# Designing a nanobody against a FeoA-like domain

The target is the ferrous iron transporter FeoA-like domain-containing protein from Planctomycetaceae.

Target sequence: MSSIWGRCDLNCVIPLDCLAPGESAQIVDVEGDTTFLTRLQEIGLNIGAQIRMVKAGSPCIVATGGHQVSLRTNELATVLVELKHG

Starting nanobody, numbered sequentially: QVQLQESGGGLVQAGGSLRLSCATSTHLSNLNHMAWFRQAPGKEREFVAVLNLVDGSTDYANSVKNRFTISRDNAKNTVYLQMNSLKPEDTAVYYCAASKYNVGPPLPQLYRNWGQGTQVTVSS

All structures and outcomes here are computed predictions, not measurements.

## Variant 1

With valine in place of Gly104, tyrosine in place of Leu107 and lysine in place of Arg112, all in the binder's CDR3, is binding stronger or weaker?

Prediction: Weaker. The starting nanobody remains the working design. Its Arg112 forms salt bridges with target Asp29 and Glu31, packs against Leu80 and hydrogen-bonds to the Thr78 backbone. Lysine keeps the charge but may not reproduce that network. The variant has no reliable pose, so the cause is uncertain.

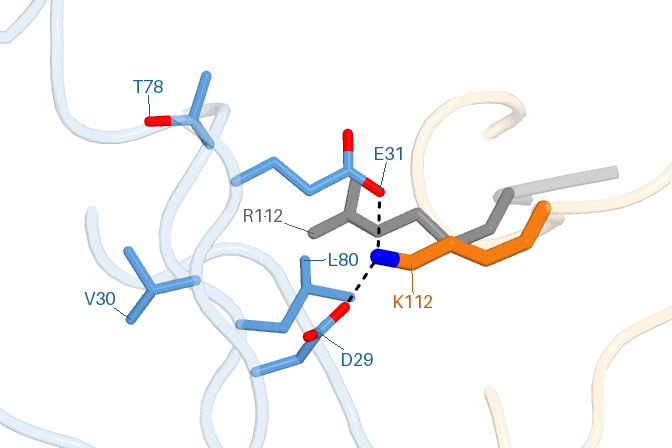
Lysine in place of Arg112 near target Asp29, Glu31 and Thr78, with the old side chain gray, the new orange and the target blue. Here and below, any dashes link polar atoms that lie close in one sampled model; the text follows the consensus of the predictions, so the two can differ.

## Variant 2

Do phenylalanine in place of Asn102, lysine in place of Val103, methionine in place of Gln109 and asparagine in place of Arg112 increase binding, decrease it or leave it unchanged?

Prediction: Greatly decreased. No dependable pose emerges. Neutral Asn112 cannot form salt bridges, and Lys103 puts a charge where valine grazed the target's nonpolar Val13. Either could contribute.

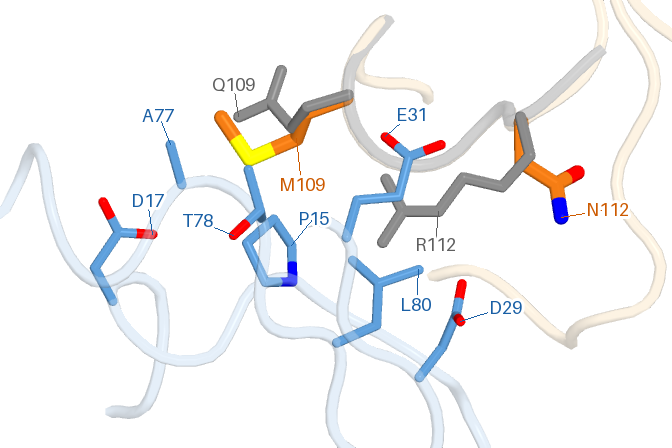
Asn112 and Met109, overlaid on the earlier pose, near target Pro15, Asp29 and Glu31.

## Variant 3

Do serines in place of Tyr101, Gly104 and Arg112, with glutamate in place of Asn102, favour or disfavour binding?

Prediction: They strongly disfavour it. The model cannot place this variant confidently. Tyr101 lay against target Val13, Val28, Asp29 and Leu80, and serine is probably too small to replace either that ring or Arg112.

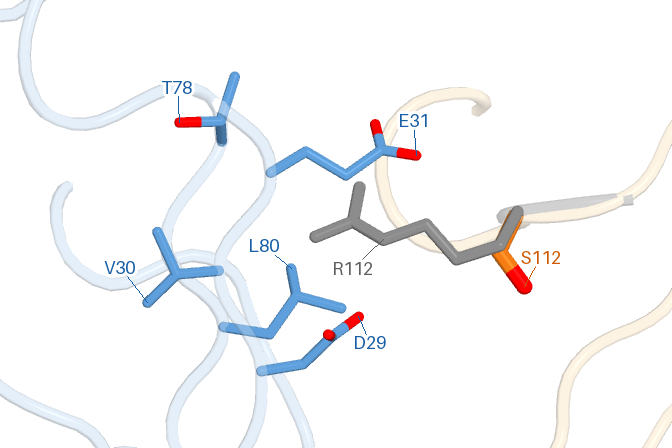
Ser112, overlaid on the earlier pose, near target Asp29, Glu31 and Thr78.

## Variant 4

Should we expect leucine in place of Val103 and threonine in place of Leu110 to boost binding?

Prediction: Yes, a boost is likely. The longer Leu103 packs against target Val13, which valine only brushed. Thr110 keeps leucine's contact with target Pro15 and trades Ile14 for Leu80. Binder Gly104 gains a backbone hydrogen bond with Val13, though Gln109 loses its packing on Pro15. The loop may sit better along the target's strand. Both changes enter the working design.

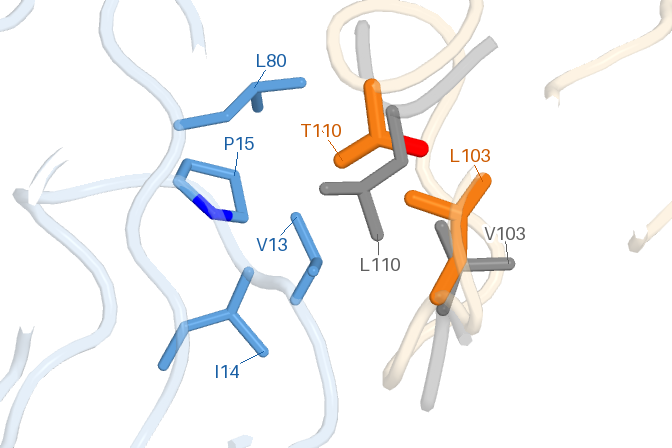
Thr110 and Leu103 near target Val13, Ile14, Pro15 and Leu80.

## Variant 5

Is a variant with phenylalanines in place of Leu103 and Leu107, leucine in place of Pro106 and serine in place of Arg112 better, worse or the same as the working design?

Prediction: Much worse. There is no trustworthy pose. Pro106 rested on target Trp5 and may have stiffened the loop, but Arg112's salt bridges are also removed, so the blame cannot be divided.

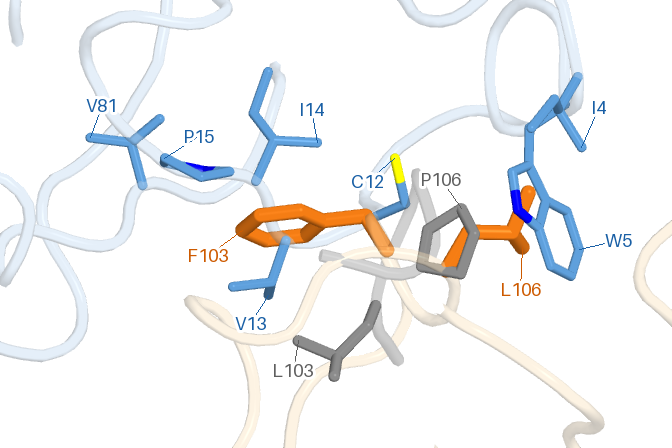
Phe103 and Leu106, overlaid on the earlier pose, near target Trp5 and Val13.

## Variant 6

Is alanine in place of Gly104, with methionine in place of Pro105 and valine in place of Thr110, worth pursuing?

Prediction: Not for binding, which is about unchanged. Ala104 loses the backbone hydrogen bond with target Val13, while Met105 exchanges Ile14 for Pro15 and Cys18. Val110 packs like the similarly shaped threonine, suggesting that the hydroxyl is dispensable. The working design stays.

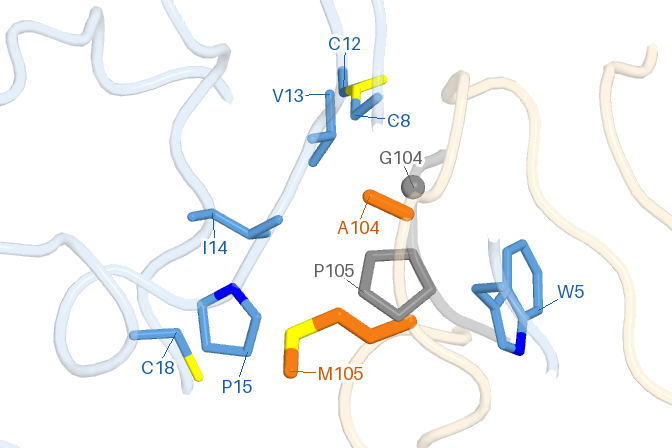
Ala104 and Met105 near target Val13, Ile14, Pro15 and Cys18.

## Variant 7

Would leucine in place of Tyr101, glutamate in place of Pro105, proline in place of Thr110 and glycine in place of Arg112 make a stronger or weaker binder?

Prediction: Far weaker. No convincing pose remains. Leucine cannot make tyrosine's hydrogen bond to target Asp29, glycine cannot form salt bridges, and glutamate seems ill suited to the hydrophobic Ile14 that proline covered.

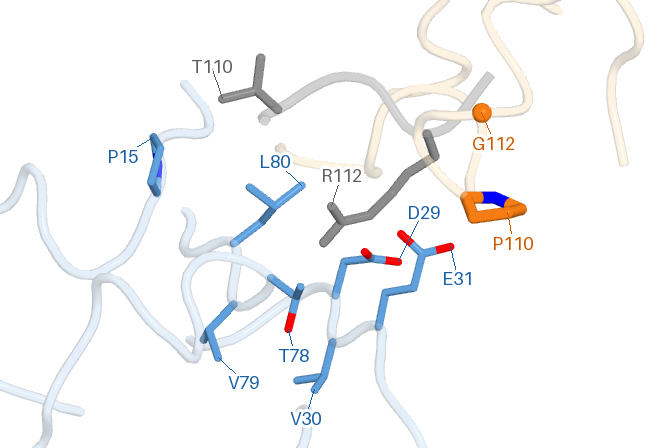
Gly112 and Pro110, overlaid on the earlier pose, near target Pro15, Asp29 and Leu80.

## Variant 8

How is binding affected by proline in place of Leu103, tyrosine in place of Pro105, valine in place of Pro106 and asparagine in place of Arg112?

Prediction: It decreases sharply. The pose is unresolved. Proline may distort the stretch that pairs with target Val13. Every replacement of Arg112 has accompanied a predicted decline, although always alongside other changes.

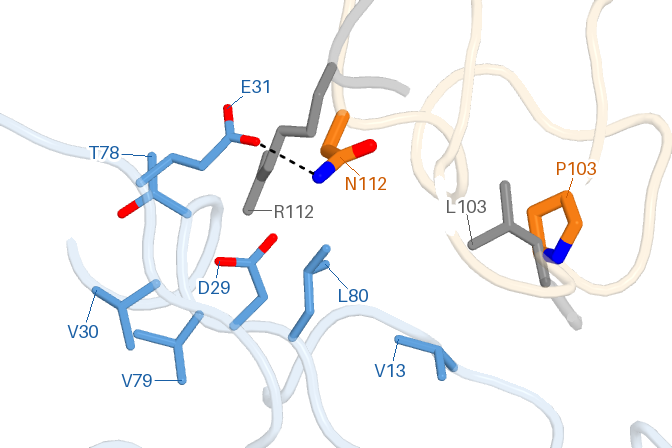
Asn112 and Pro103 near target Val13, Asp29 and Glu31.

## Variant 9

Do tyrosine in place of Asn32, valine in place of Leu103 and alanine in place of Gln109 favour or disfavour binding?

Prediction: They do neither. Position 32, in CDR1, makes no lasting contact, and position 109 only skims the target before and after. Val103 loosens against target Val13 and Thr110 stops packing on Leu80, apparently at little cost. Leu103 alone may therefore not explain variant 4. Nothing is carried forward.

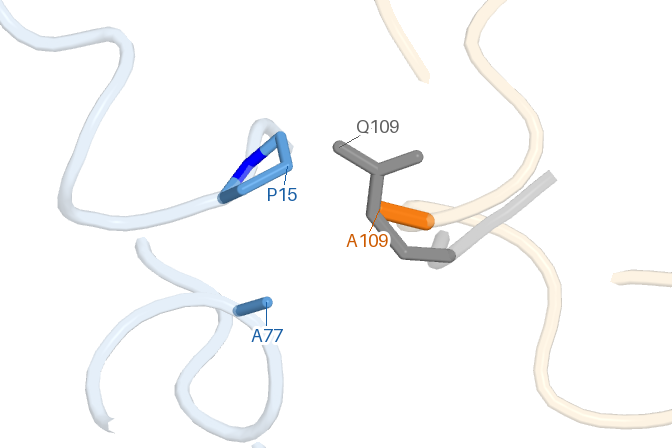
Ala109 near target Pro15 and Ala77.

## Variant 10

Should tryptophan in place of Tyr101, tyrosine in place of Pro105 and valine in place of Thr110 boost binding?

Prediction: No, expect a decline. Trp101 retains target Val13 and Val28 but loses Leu80 and both the packing and the hydrogen bond with Asp29. Tyr105 adds Pro15 and Cys18 to its Ile14 contact, and Val110 packs as before. Losing tyrosine's shape and hydroxyl at 101 is the likeliest cause.

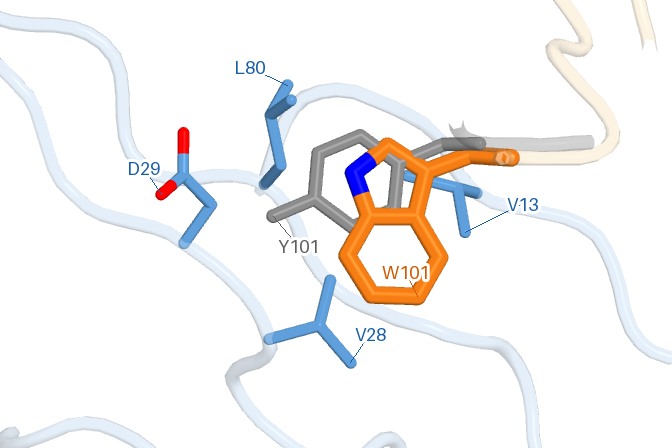
Trp101 near target Val13, Val28, Asp29 and Leu80.

## Variant 11

With leucine in place of Asp59 and isoleucine in place of Gly104, is binding better, worse or the same?

Prediction: Worse. In CDR2, Asp59 grazed target Trp5, whereas leucine packs on Ile4. Ile104 keeps the backbone bond with Val13 and adds Trp5 and Cys12. However, binder Tyr101 loses target Leu80 and Pro105 loses Ile14. In this combination, the new packing may come at the expense of the old.

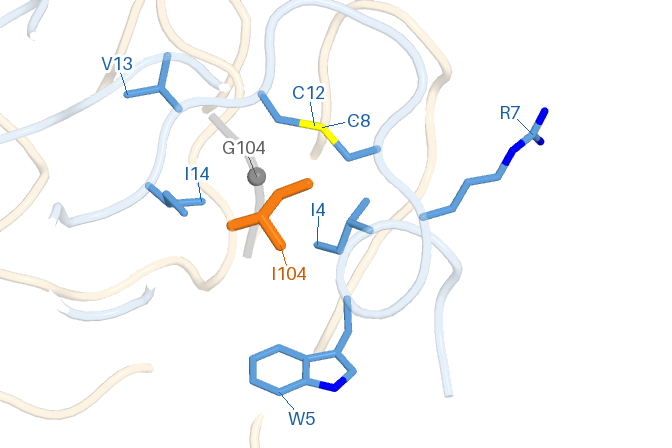
Ile104 near target Trp5, Cys12 and Val13.

## Variant 12

Is lysine in place of Asp59, with glutamate in place of Tyr101, worth pursuing?

Prediction: No, it binds far worse. No credible pose is found. Glutamate would bring negative charge beside target Asp29 and the hydrophobic patch that tyrosine covered. That seems costlier than reversing the charge at peripheral position 59, though neither is tested alone.

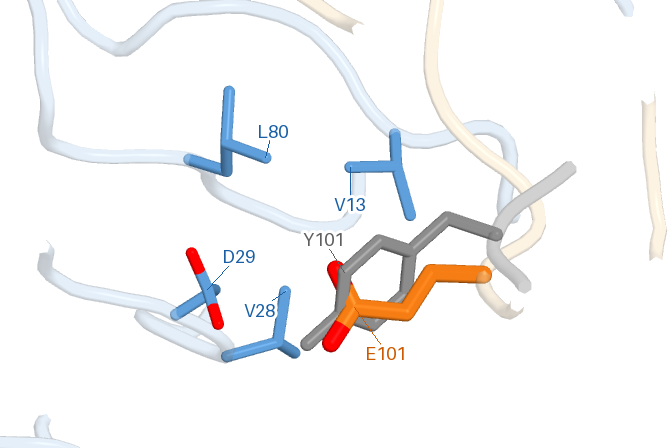
Glu101, overlaid on the earlier pose, near target Val13, Val28, Asp29 and Leu80.

## Variant 13

Would proline in place of Asp59, isoleucine in place of Pro105 and arginine in place of Gln109 give stronger or weaker binding?

Prediction: Stronger. Gln109 hardly reached the target, but arginine packs against Pro15 and forms a salt bridge with Asp17. Ile105 keeps the Ile14 contact, and Pro59 makes no steady contact. The new charge pair is a plausible source of the gain. All three changes join the working design.

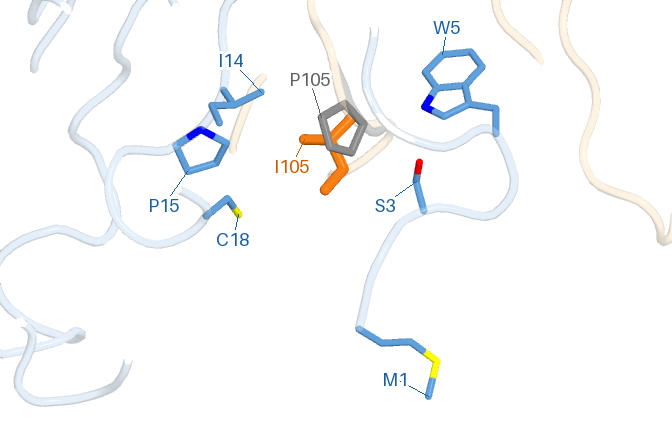
Ile105 near target Ile14, Pro15 and Cys18.

## Variant 14

Do histidine in place of Asn32, isoleucine in place of Gly104 and leucine in place of Ile105 increase binding, decrease it or leave it unchanged?

Prediction: About unchanged. Ile104 packs against target Ser3, Cys8, Cys12 and Ile14 but loses the backbone bond with Val13, which may offset the gain. Leu105 keeps Ile14 and adds Cys18, while position 32 stays off the interface. The working design stands.

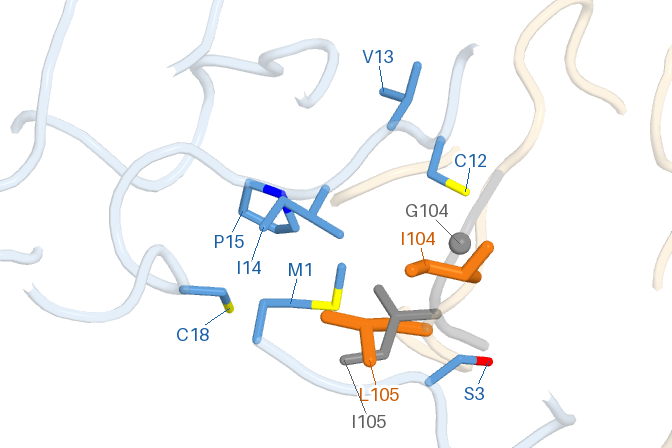
Ile104 and Leu105 near target Cys12, Val13, Ile14 and Cys18.

## Variant 15

Do threonine in place of His33, isoleucine in place of Gly104, leucine in place of Ile105 and phenylalanine in place of Tyr111 favour or disfavour binding?

Prediction: They favour it. Here Ile104 packs on target Cys12 and Ile14 while keeping the Val13 backbone bond, and Leu105 extends from Ile14 to Pro15 and Cys18. Variant 14 shares both changes without a gain. Positions 33 (CDR1) and 111 (CDR3) make no steady target contact before or after, so they may help indirectly by shaping the loop. All four changes enter the working design.

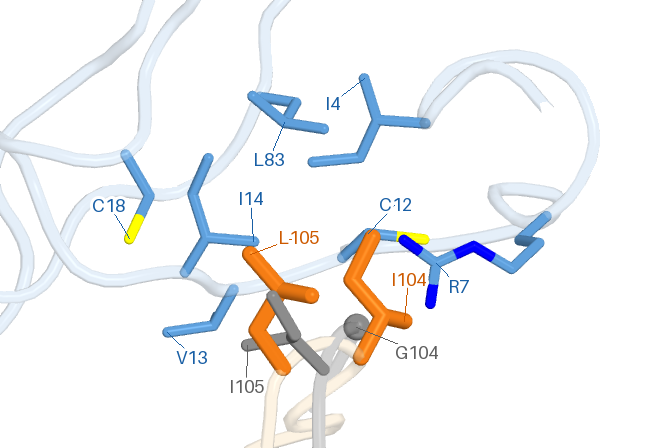
Ile104 and Leu105 near target Cys12, Val13, Ile14 and Cys18.

## Variant 16

Should histidine in place of Asn32 and valine in place of Met34 boost binding?

Prediction: No, expect little change. Neither CDR1 position holds a target contact, before or after. Binder Phe47, Val50 and Pro59 gain packing on target Trp5, while Leu105 loses Pro15, with no apparent net benefit. Neither change is kept.

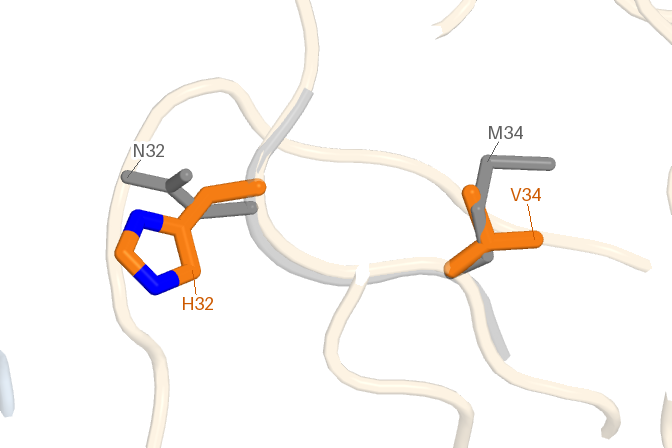
His32 and Val34, with no target residue near enough to draw.

## Variant 17

With arginine in place of Leu103 and phenylalanine in place of Leu105, is binding better, worse or the same?

Prediction: Much worse. The pose shifts. Arg103 trades packing on target Val13 for a salt bridge with Asp9 and a hydrogen bond to the Leu10 backbone. Phe105 keeps Ile14 but swaps Pro15 and Cys18 for Met1 and Trp5. Both bond to Val13's backbone, but binder Asn102 no longer does, while Tyr101 loses Leu80 and Ile104 loses Cys12. The new contacts apparently cannot compensate for the disturbed fit.

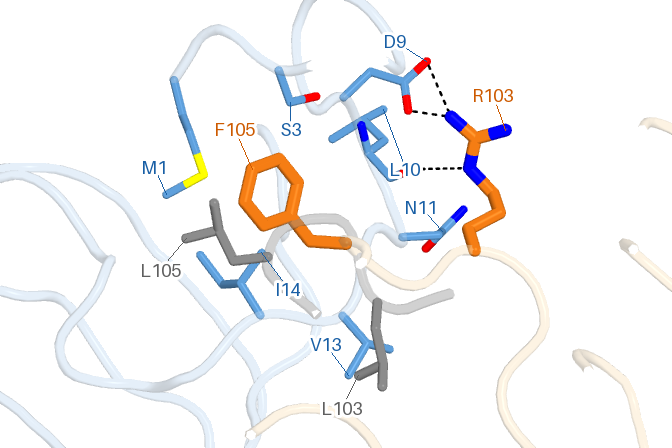
Phe105 and Arg103 near target Met1, Asp9, Val13 and Ile14.

## Variant 18

Is a variant with valine in place of Tyr101, phenylalanine in place of Ile104, serine in place of Arg109 and leucine in place of Thr110 worth pursuing?

Prediction: No, it binds far worse. The model finds no reliable pose. Valine cannot supply tyrosine's hydrogen bonds to target Asp29 and the Val28 backbone, and serine cannot form the Asp17 salt bridge. Phe104 may also crowd the Cys12 and Ile14 surface.

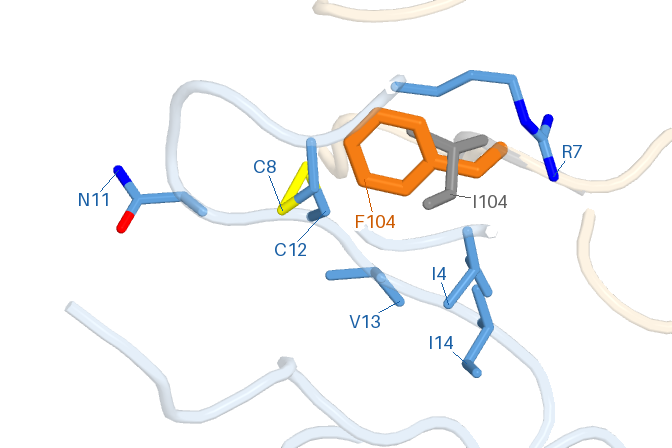
Phe104, overlaid on the earlier pose, near target Cys12, Val13 and Ile14.

## What this target wants

Variant 15 is the best design, predicted to bind far better than the start, with moderate confidence in its interface.

Final sequence: QVQLQESGGGLVQAGGSLRLSCATSTHLSNLNTMAWFRQAPGKEREFVAVLNLVDGSTPYANSVKNRFTISRDNAKNTVYLQMNSLKPEDTAVYYCAASKYNLILPLPRTFRNWGQGTQVTVSS

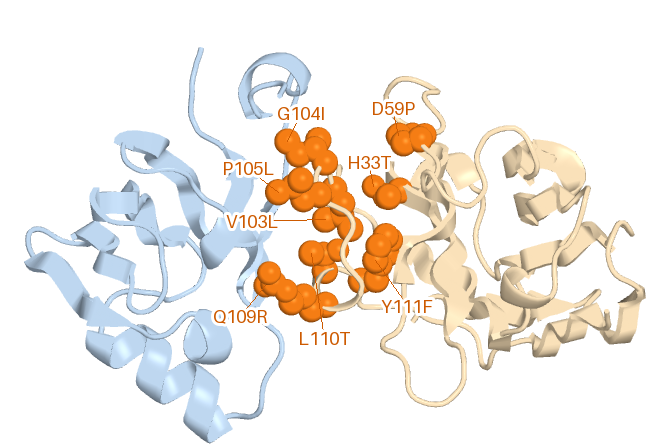
The final complex, with the target pale blue, the binder pale orange and side chains that differ from the start as orange spheres.

The predictions favour an interface carried by CDR3. Tyrosine at 101 covers target Val13, Val28 and Leu80 and hydrogen-bonds to Asp29. Arginines at 109 and 112 pair with target Asp17 and Asp29, respectively. Between them, binder Asn102 and Ile104 bond to Val13's backbone, and aliphatic side chains at 103 to 105 cover the target's Cys12 to Pro15 stretch and Cys18. A compact threonine or valine at 110 fits against target Pro15 and Leu80.

The predictions argue against replacing Tyr101 or Arg112, and against charged or aromatic residues at 103 and 105, although these changes are only ever tested in combination. Extra contacts that disturb the existing fit are best avoided, and those at target Ile4 and Trp5 bring no predicted gain.